# Mutating a minibinder against a Streptomyces endonuclease VII domain-containing protein

The target is an endonuclease VII domain-containing protein from Streptomyces.

Target sequence: MQEALIPELTKRCGNPECGAELTGGSRTLYCSVPCRTRAGHIRRREEASKLTRKVCPGCQEDKPIDQYTNPWVHYCRLCANARERARYVAKGGSDYAYAQSLKYNYGLTMEEYLTRVEEQSGRCAVCGEESDRRLHVDHNHRTGAVRDLLCEWCNHAIGKARDDPARLRAMADYLERHSEAALPDQGNGPAA

Starting binder: SPNFSKAEQEAIDEIAEQIMDVLPDVPDQDEQIEKAKELLKKLGTPEMRQQAKELVLSLVDDDEVDNTRNILDEAIEEANQ

Computed backbone of the complex, before any changes:
Amino acid sequence: MQEALIPELTKRCGNPECGAELTGGSRTLYCSVPCRTRAGHIRRREEASKLTRKVCPGCQEDKPIDQYTNPWVHYCRLCANARERARYVAKGGSDYAYAQSLKYNYGLTMEEYLTRVEEQSGRCAVCGEESDRRLHVDHNHRTGAVRDLLCEWCNHAIGKARDDPARLRAMADYLERHSEAALPDQGNGPAA
Amino acid sequence: SPNFSKAEQEAIDEIAEQIMDVLPDVPDQDEQIEKAKELLKKLGTPEMRQQAKELVLSLVDDDEVDNTRNILDEAIEEANQ
């Protein structure tokens, strides 16, 4: 019976995406630390994809894998949401969350945002109305440049019009054509 | 051109591995950002932190890239302050 030393004769990097032949020091299993890292990630992902259920350490319940955001999260969706809410409160609640959103989406600090709010007197730059909610940061979708702060309605309207002034003018014209069918001078002048 | 010494590259590789090991165990984005920041601060320069990010992004699957980039971009920005 021929006992081939197949592992030694075909010793290759343990990263299946690499597969480079290992030479010299034969006790190594990977050609590099990044290959070791990648191989470990592949194995973790494959093991997670085979699971149909796992135990959530937050609630101690055995749950189907579809109760988790993705295969490698630790807590089920319910427990993850509860932990996120607790951290949200601990970090200062909505002020912290909004500051992070400003940075991620627009590269603005909270201080820069509040300075712009004061420059606009808390009003939408388009319609001039005060808002019960935080004003939206408007930006040029092609360049990413931050413009002014807008209420939710004006921000969405410009977005739906694809930043196109001609489309917005056409919408305004359409509304004027359909405003009122009364006589052209329905205001009847001041002395009417 | 960004050439890292052997010691710098080893540190980059080890930090990237630690990031890859930690993020799956962390349930929310704010905690993921904080943990990644702590690890990236162990690298001595912004250039090393950026390289660790690029390495991590090369080691995750395609469907993980956008989310992982978002986490690491914020972690790097905070680590560089």
């Amino acid at each position: 019976m021929q006992e081939a030393l197949i592992p030694e004769l075909t010793k290759r990097c343990g990263n299946p995406e690499c597969g480079a032949e290992l030479t010299g020091g034969s006790r190594t299993l990977y050609c590099s630390v990044p290959c070791r890292t990648r191989a470990g990630h592949i194995r973790r992902r494959e093991e997670a994809s085979k699971l149909t259920r796992k135990v959530c350490p937050g609630c101690q319940e055995d749950k189907p894998i579809d109760q988790y955001t993705n295969p490698w999260v630790h807590y089920c969706r319910l427990c993850a949401n509860a932990r996120e809410r607790a951290r949200y409160v601990a970090k200062g609640g909505s002020d912290y969350a909004y500051a992070q959103s400003l940075k991620y989406n627009y590269g603005l600090t909270m201080e820069e945002y509040l300075t712009r709010v004061e420059e606009q007197s808390g009003r939408c730059a388009v319609c001039g109305e005060e808002s019960d909610r935080r004003l939206h940061v408007d930006h040029n979708h092609r360049t990413g440049a931050v413009r002014d702060l807008l209420c939710e309605w004006c921000n969405h309207a410009i977005g739906k019009a694809r930043d196109d002034p001609a489309r917005l003018r056409a919408m305004a014209d359409y509304l004027e054509r359909h405003s009122e069918a009364a006589l052209p001078d329905q205001g009847n002048g001041p002395a009417a | 051109s960004p050439n890292f010494s052997k010691a710098e590259q080893e540190a980059i590789d080890e930090i990237a591995e630690q990031i890859m090991d930690v993020l799956p165990d962390v349930p929310d984005q704010d905690e993921q950002i904080e943990k990644a920041k702590e690890l990236l601060k162990k690298l001595g320069t912004p250039e090393m932190r950026q390289q660790a990010k690029e390495l991590v992004l090369s080691l995750v699957d395609d469907d993980e890239v956008d989310n992982t980039r978002n986490i690491l971009d914020e972690a790097i920005e905070e680590a560089n302050q």

Nothing here was measured in a lab: every structure and every outcome is a computer prediction.

## Binder helices 3 and 4 and the loop between them

The first design carries L59H. Binder Leu59, in helix 3, packs against target Pro34 and Thr37, and its backbone hydrogen-bonds to target Arg38. My read on L59H is a large predicted loss in affinity relative to the starting binder. The variant has no reliable placement on the target, so its contacts can't be read. A flat, polar imidazole is probably a poor substitute for leucine against a proline ring and a threonine methyl group.

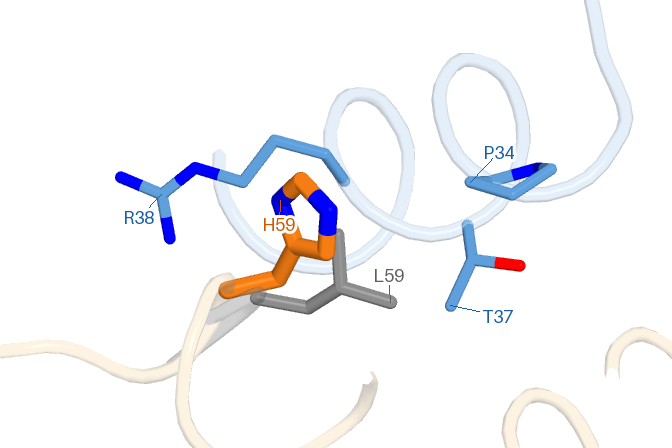
L59H laid onto the earlier design's pose near target Pro34, Thr37 and Arg38, with the old side chain gray, the new one orange and target residues blue. Dashes in these pictures mark polar contacts in a single prediction; the text follows the consensus of the predictions, so the two can differ.

Next is E77Y in helix 4, where binder Glu77 only grazes target Lys103. In the model, this renders the binder no more or less sticky toward the target. Tyr77 lies against Lys103, while binder Asp30 picks up target Arg87 and binder Glu64 hydrogen-bonds to target Trp72. These extra contacts apparently add little, and the mutation is not kept.

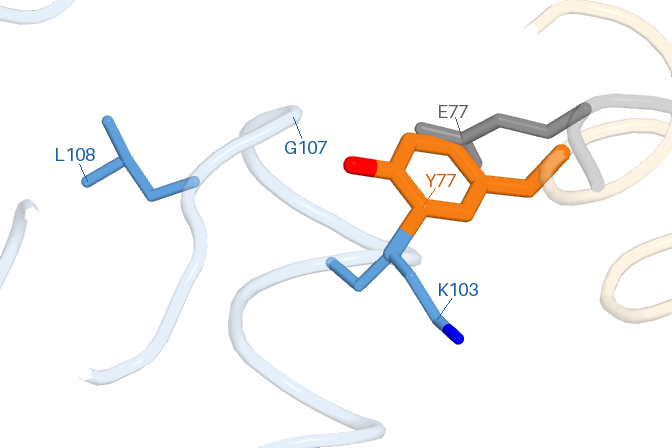
E77Y with target Lys103, Gly107 and Leu108.

D61T changes the loop after helix 3. Binder Asp61 forms salt bridges with target Arg38 and Arg45, and also packs against Arg45. The mutation yields a binder expected to grip the target less firmly than the starting one, still the best design so far. Thr61 packs against Arg45 and hydrogen-bonds to it, but the salt bridges are gone. A neutral hydroxyl likely can't replace a negative charge between arginines, even with a new salt bridge from binder Glu77 to target Lys103.

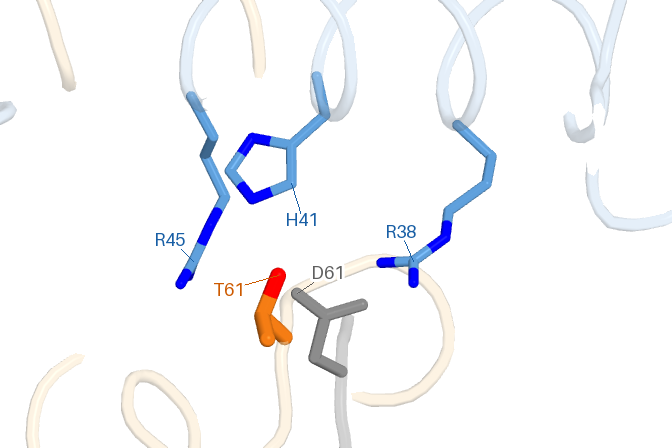
D61T with target Arg38, His41 and Arg45.

## Binder helices 1 and 2

E17I replaces a helix 1 glutamate that forms a salt bridge with target Arg36 and rests against target Thr37. After E17I, the binder shows a large computed loss in affinity relative to the best design so far. No dependable complex emerges. Isoleucine could in principle pack against threonine, but it offers nothing to the arginine's charge, so I suspect the lost salt bridge matters.

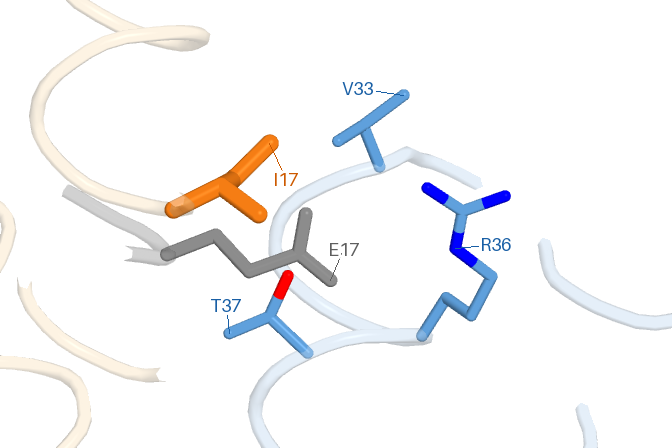
E17I with target Val33, Arg36 and Thr37.

E31K reverses a charge in helix 2, at a binder position with no consistent target contact. This one leaves predicted affinity about as it is. Lys31 also stays clear of the target, although neighboring binder Asp30 now touches target Arg87. The position is probably too far from the interface for its charge to count, and the starting binder remains the reference.

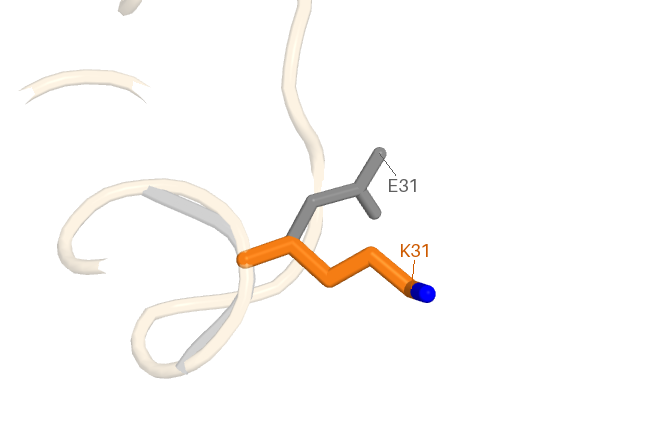
E31K, with the old binder laid onto the new pose and no target residue close enough to draw.

D21N turns an acid into an amide in helix 1, where binder Asp21 just brushes target Arg44. It would seem that D21N leaves modelled affinity higher, and this becomes the best design so far. Asn21 makes similarly faint contact with Arg44, so the contacts don't explain the gain. It is a useful reminder that an acid near an arginine is not automatically the favored choice. The following designs all carry Asn21.

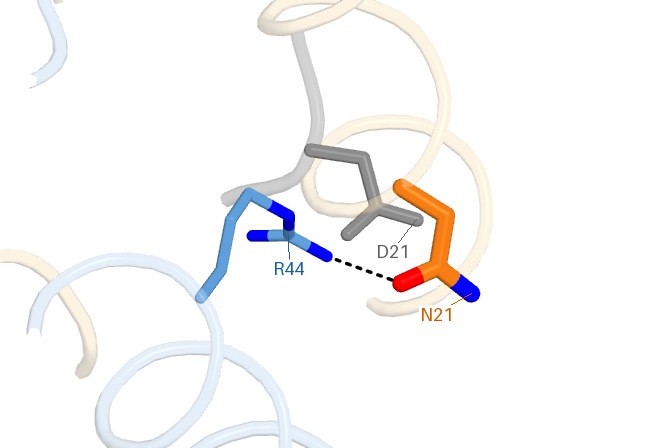
D21N with target Arg44.

D13G removes a side chain earlier in helix 1, where binder Asp13 packs against target Val33 and Pro34. My read here is a predicted loss in affinity against the D21N design. Gly13 hardly reaches Val33 and no longer touches Pro34. The missing packing is a likely cause, and glycine's flexibility may also weaken the helix.

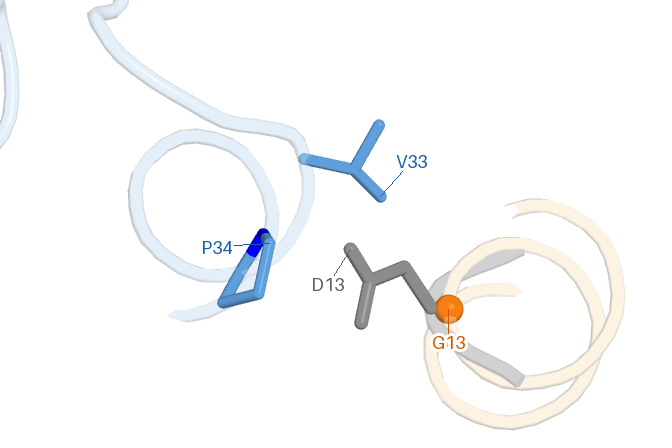
D13G with target Val33 and Pro34.

## Binder helices 4 and 2 and the Asp61 loop

E74Y sits in helix 4. In the best design so far, binder Glu74 forms salt bridges with target Arg87 and Lys91. The mutation is predicted to make the binder less sticky toward the target. Tyr74 packs against target Tyr104 instead. Elsewhere, binder Pro27 loses contact with target His74, and binder Asp30 loses its salt bridge to Arg87. The aromatic contact seems a poor trade for charge pairing along this basic stretch.

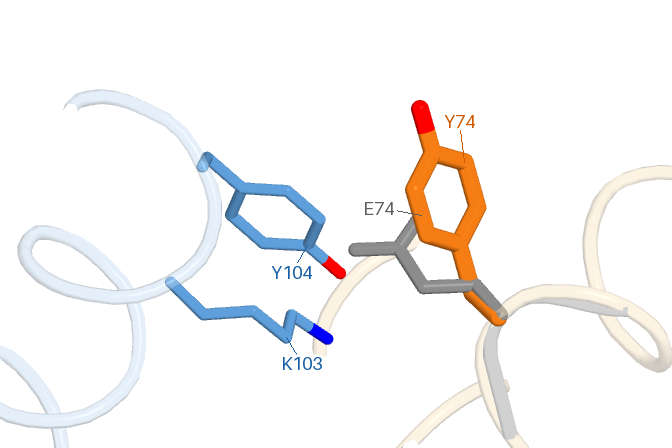
E74Y, with the old binder laid onto the new pose, near target Lys103 and Tyr104.

E64N is also in helix 4. Binder Glu64 hydrogen-bonds to target His41 and Trp72, and meets target Arg45 through both packing and a salt bridge. E64N yields a binder that, by prediction, holds the target less firmly than the best design so far. Asn64 retains only a glancing contact with Trp72. New hydrogen bonds, a backbone one between binder Asp28 and target Tyr75 and another from binder Asp61 to target His41, don't make up the difference. Asparagine is both shorter and uncharged, and either could account for the loss.

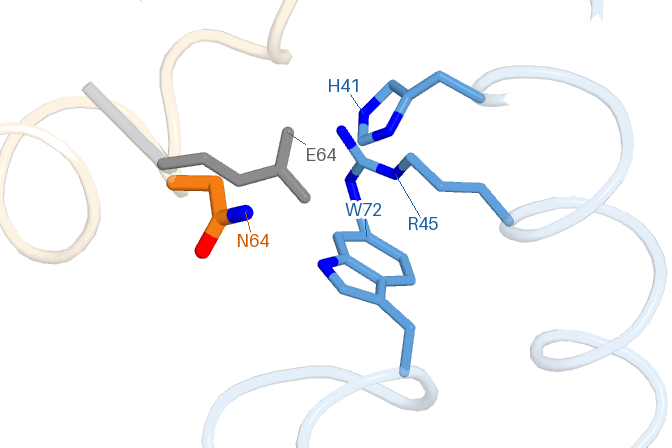
E64N with target His41, Arg45 and Trp72.

Q29P puts a proline at the start of helix 2, where binder Gln29 leans on target Arg87. After Q29P, the binder is expected to roughly match the best design so far in affinity. Pro29 leans on the same arginine. Proline is often tolerated in a helix's first turn, and this contact apparently doesn't need glutamine's amide. Gln29 stays.

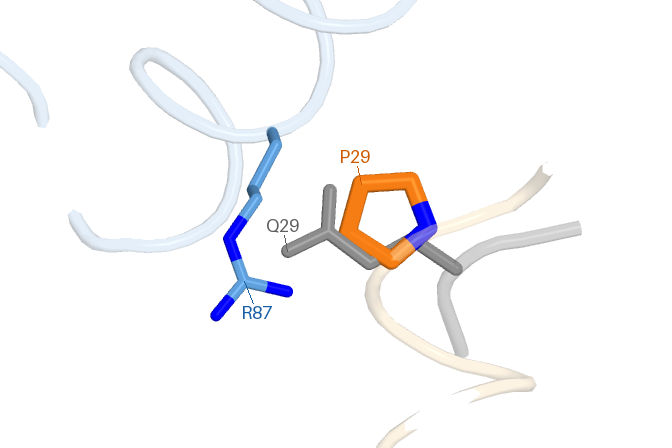
Q29P with target Arg87.

D61L returns to the binder loop aspartate that pairs with target Arg38 and Arg45. This mutation weakens computed affinity compared with the D21N design. Leu61 still packs against Arg45, and binder Val60 gains a backbone hydrogen bond to Arg38, but the salt bridges from position 61 disappear. Polar threonine and nonpolar leucine both keep the packing and both fall short, which points to the negative charge as the important feature.

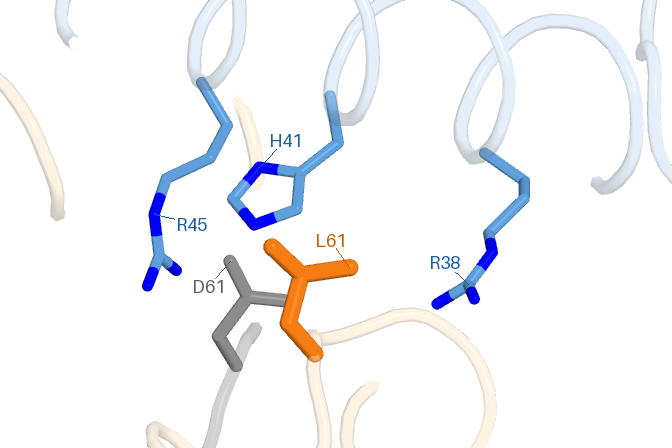
D61L with target Arg38, His41 and Arg45.

D66A trims a helix 4 aspartate that has no lasting contact with the target. It appears to leave predicted affinity where it was, and it is not carried forward. Ala66 has no lasting contact either. The salt bridge between binder Glu14 and target Arg36 drops out at no evident cost, which suggests that this pair is less important than some others.

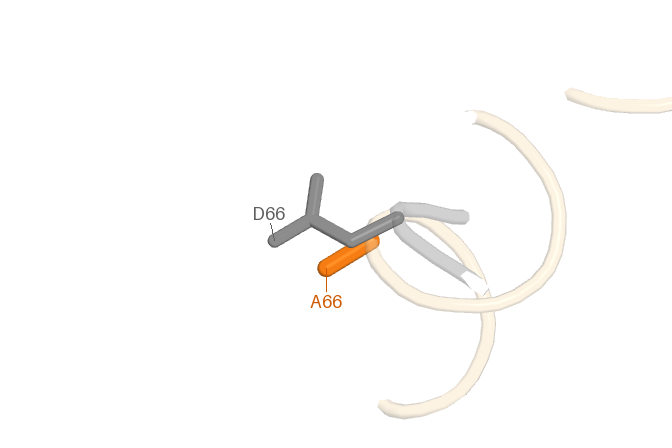
D66A, with no target residue close enough to draw.

## Binder helix 1 near target His41

M20L changes binder Met20, which lies across target Thr37 and His41. My read on M20L is a drop in predicted affinity relative to the best design so far. Leu20 keeps the Thr37 contact but loses His41. Leucine is similarly hydrophobic, but it is shorter and branched, so it probably can't span the same surface.

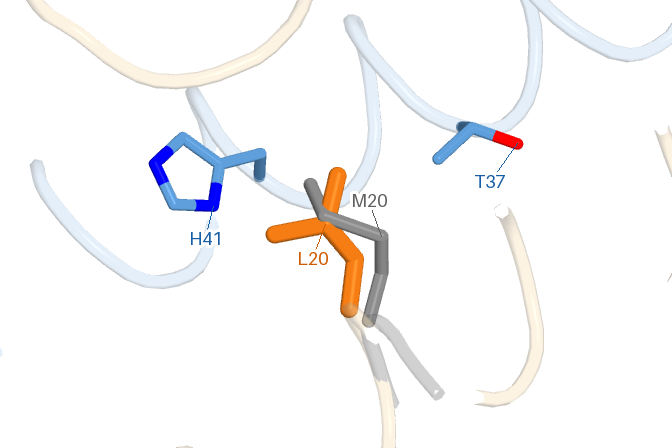
M20L with target Thr37 and His41.

M20F puts an aromatic ring in place of that same methionine over target Thr37 and His41. In the model, it makes the binder far less sticky than the best design so far. There is no trustworthy bound arrangement to inspect, though the rigid ring may simply be too bulky. Taken with M20L, this suggests that the site depends on methionine's slim, flexible shape as well as its hydrophobicity.

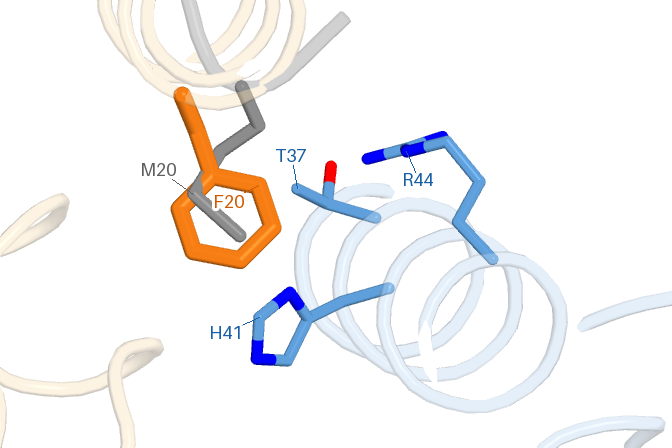
M20F with target Thr37, His41 and Arg44.

P24W is at the end of helix 1. Binder Pro24 packs against target Arg44 and has a backbone hydrogen bond to target His74. The mutation yields a binder predicted to grip more firmly than the best design so far, and it is kept. Trp24 preserves the backbone bond and spreads across target His41, Arg44, Arg45, Ala48 and Trp72. Binder Glu17 also gains a hydrogen bond to target Thr37, and binder Pro27 reaches target Pro57. The indole likely fills space that proline left open, and its broad face suits both arginine side chains and aromatic neighbors.

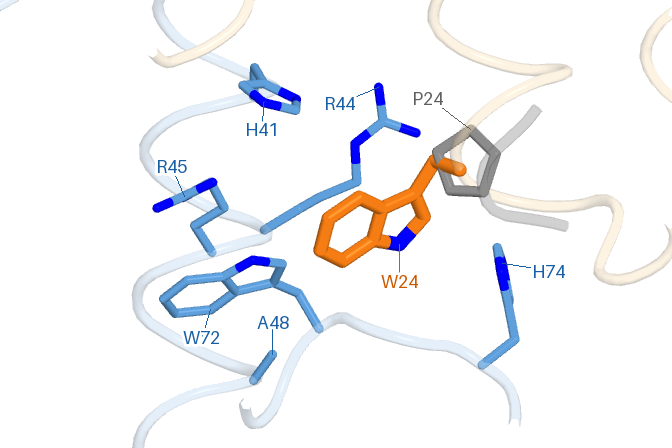
P24W with target His41, Arg44, Arg45, Ala48, Trp72 and His74.

## What this target wants from a binder

The best design overall carries D21N and P24W. Its predicted affinity is far better than the starting binder's, and its interface is modelled with confidence.

Final binder: SPNFSKAEQEAIDEIAEQIMNVLWDVPDQDEQIEKAKELLKKLGTPEMRQQAKELVLSLVDDDEVDNTRNILDEAIEEANQ

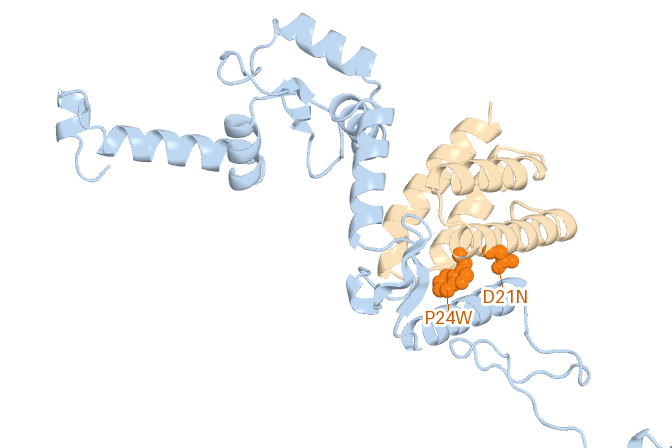
The whole final complex, with the target pale blue, the binder pale orange and the side chains that differ from the start as orange spheres.

The predictions favor acidic binder residues at particular basic sites on the target: Glu17 at Arg36, Asp61 at Arg38 and Arg45, Glu64 at Arg45 and His41, and Glu74 at Lys91. Every neutral replacement tried at these positions lowers predicted affinity. Binder position 21 is an exception, since it does better as asparagine, which hydrogen-bonds to target Arg44 in the final model.

The predictions also favor packing that fits the local shape. That means binder Leu59 on target Pro34 and Thr37, a flexible Met20 across target Thr37 and His41, and a side chain at position 13 to cover target Val33 and Pro34. Binder position 24 has room for a large aromatic, with tryptophan lying between target His41, Arg44, Arg45, Ala48 and Trp72.

Binder positions 29, 31, 66 and 77 tolerate the substitutions tried without benefiting from them. The changes to avoid, going by these predictions, are neutralizing the key acids, putting histidine at 59 or glycine at 13, and replacing Met20 with a branched or aromatic side chain.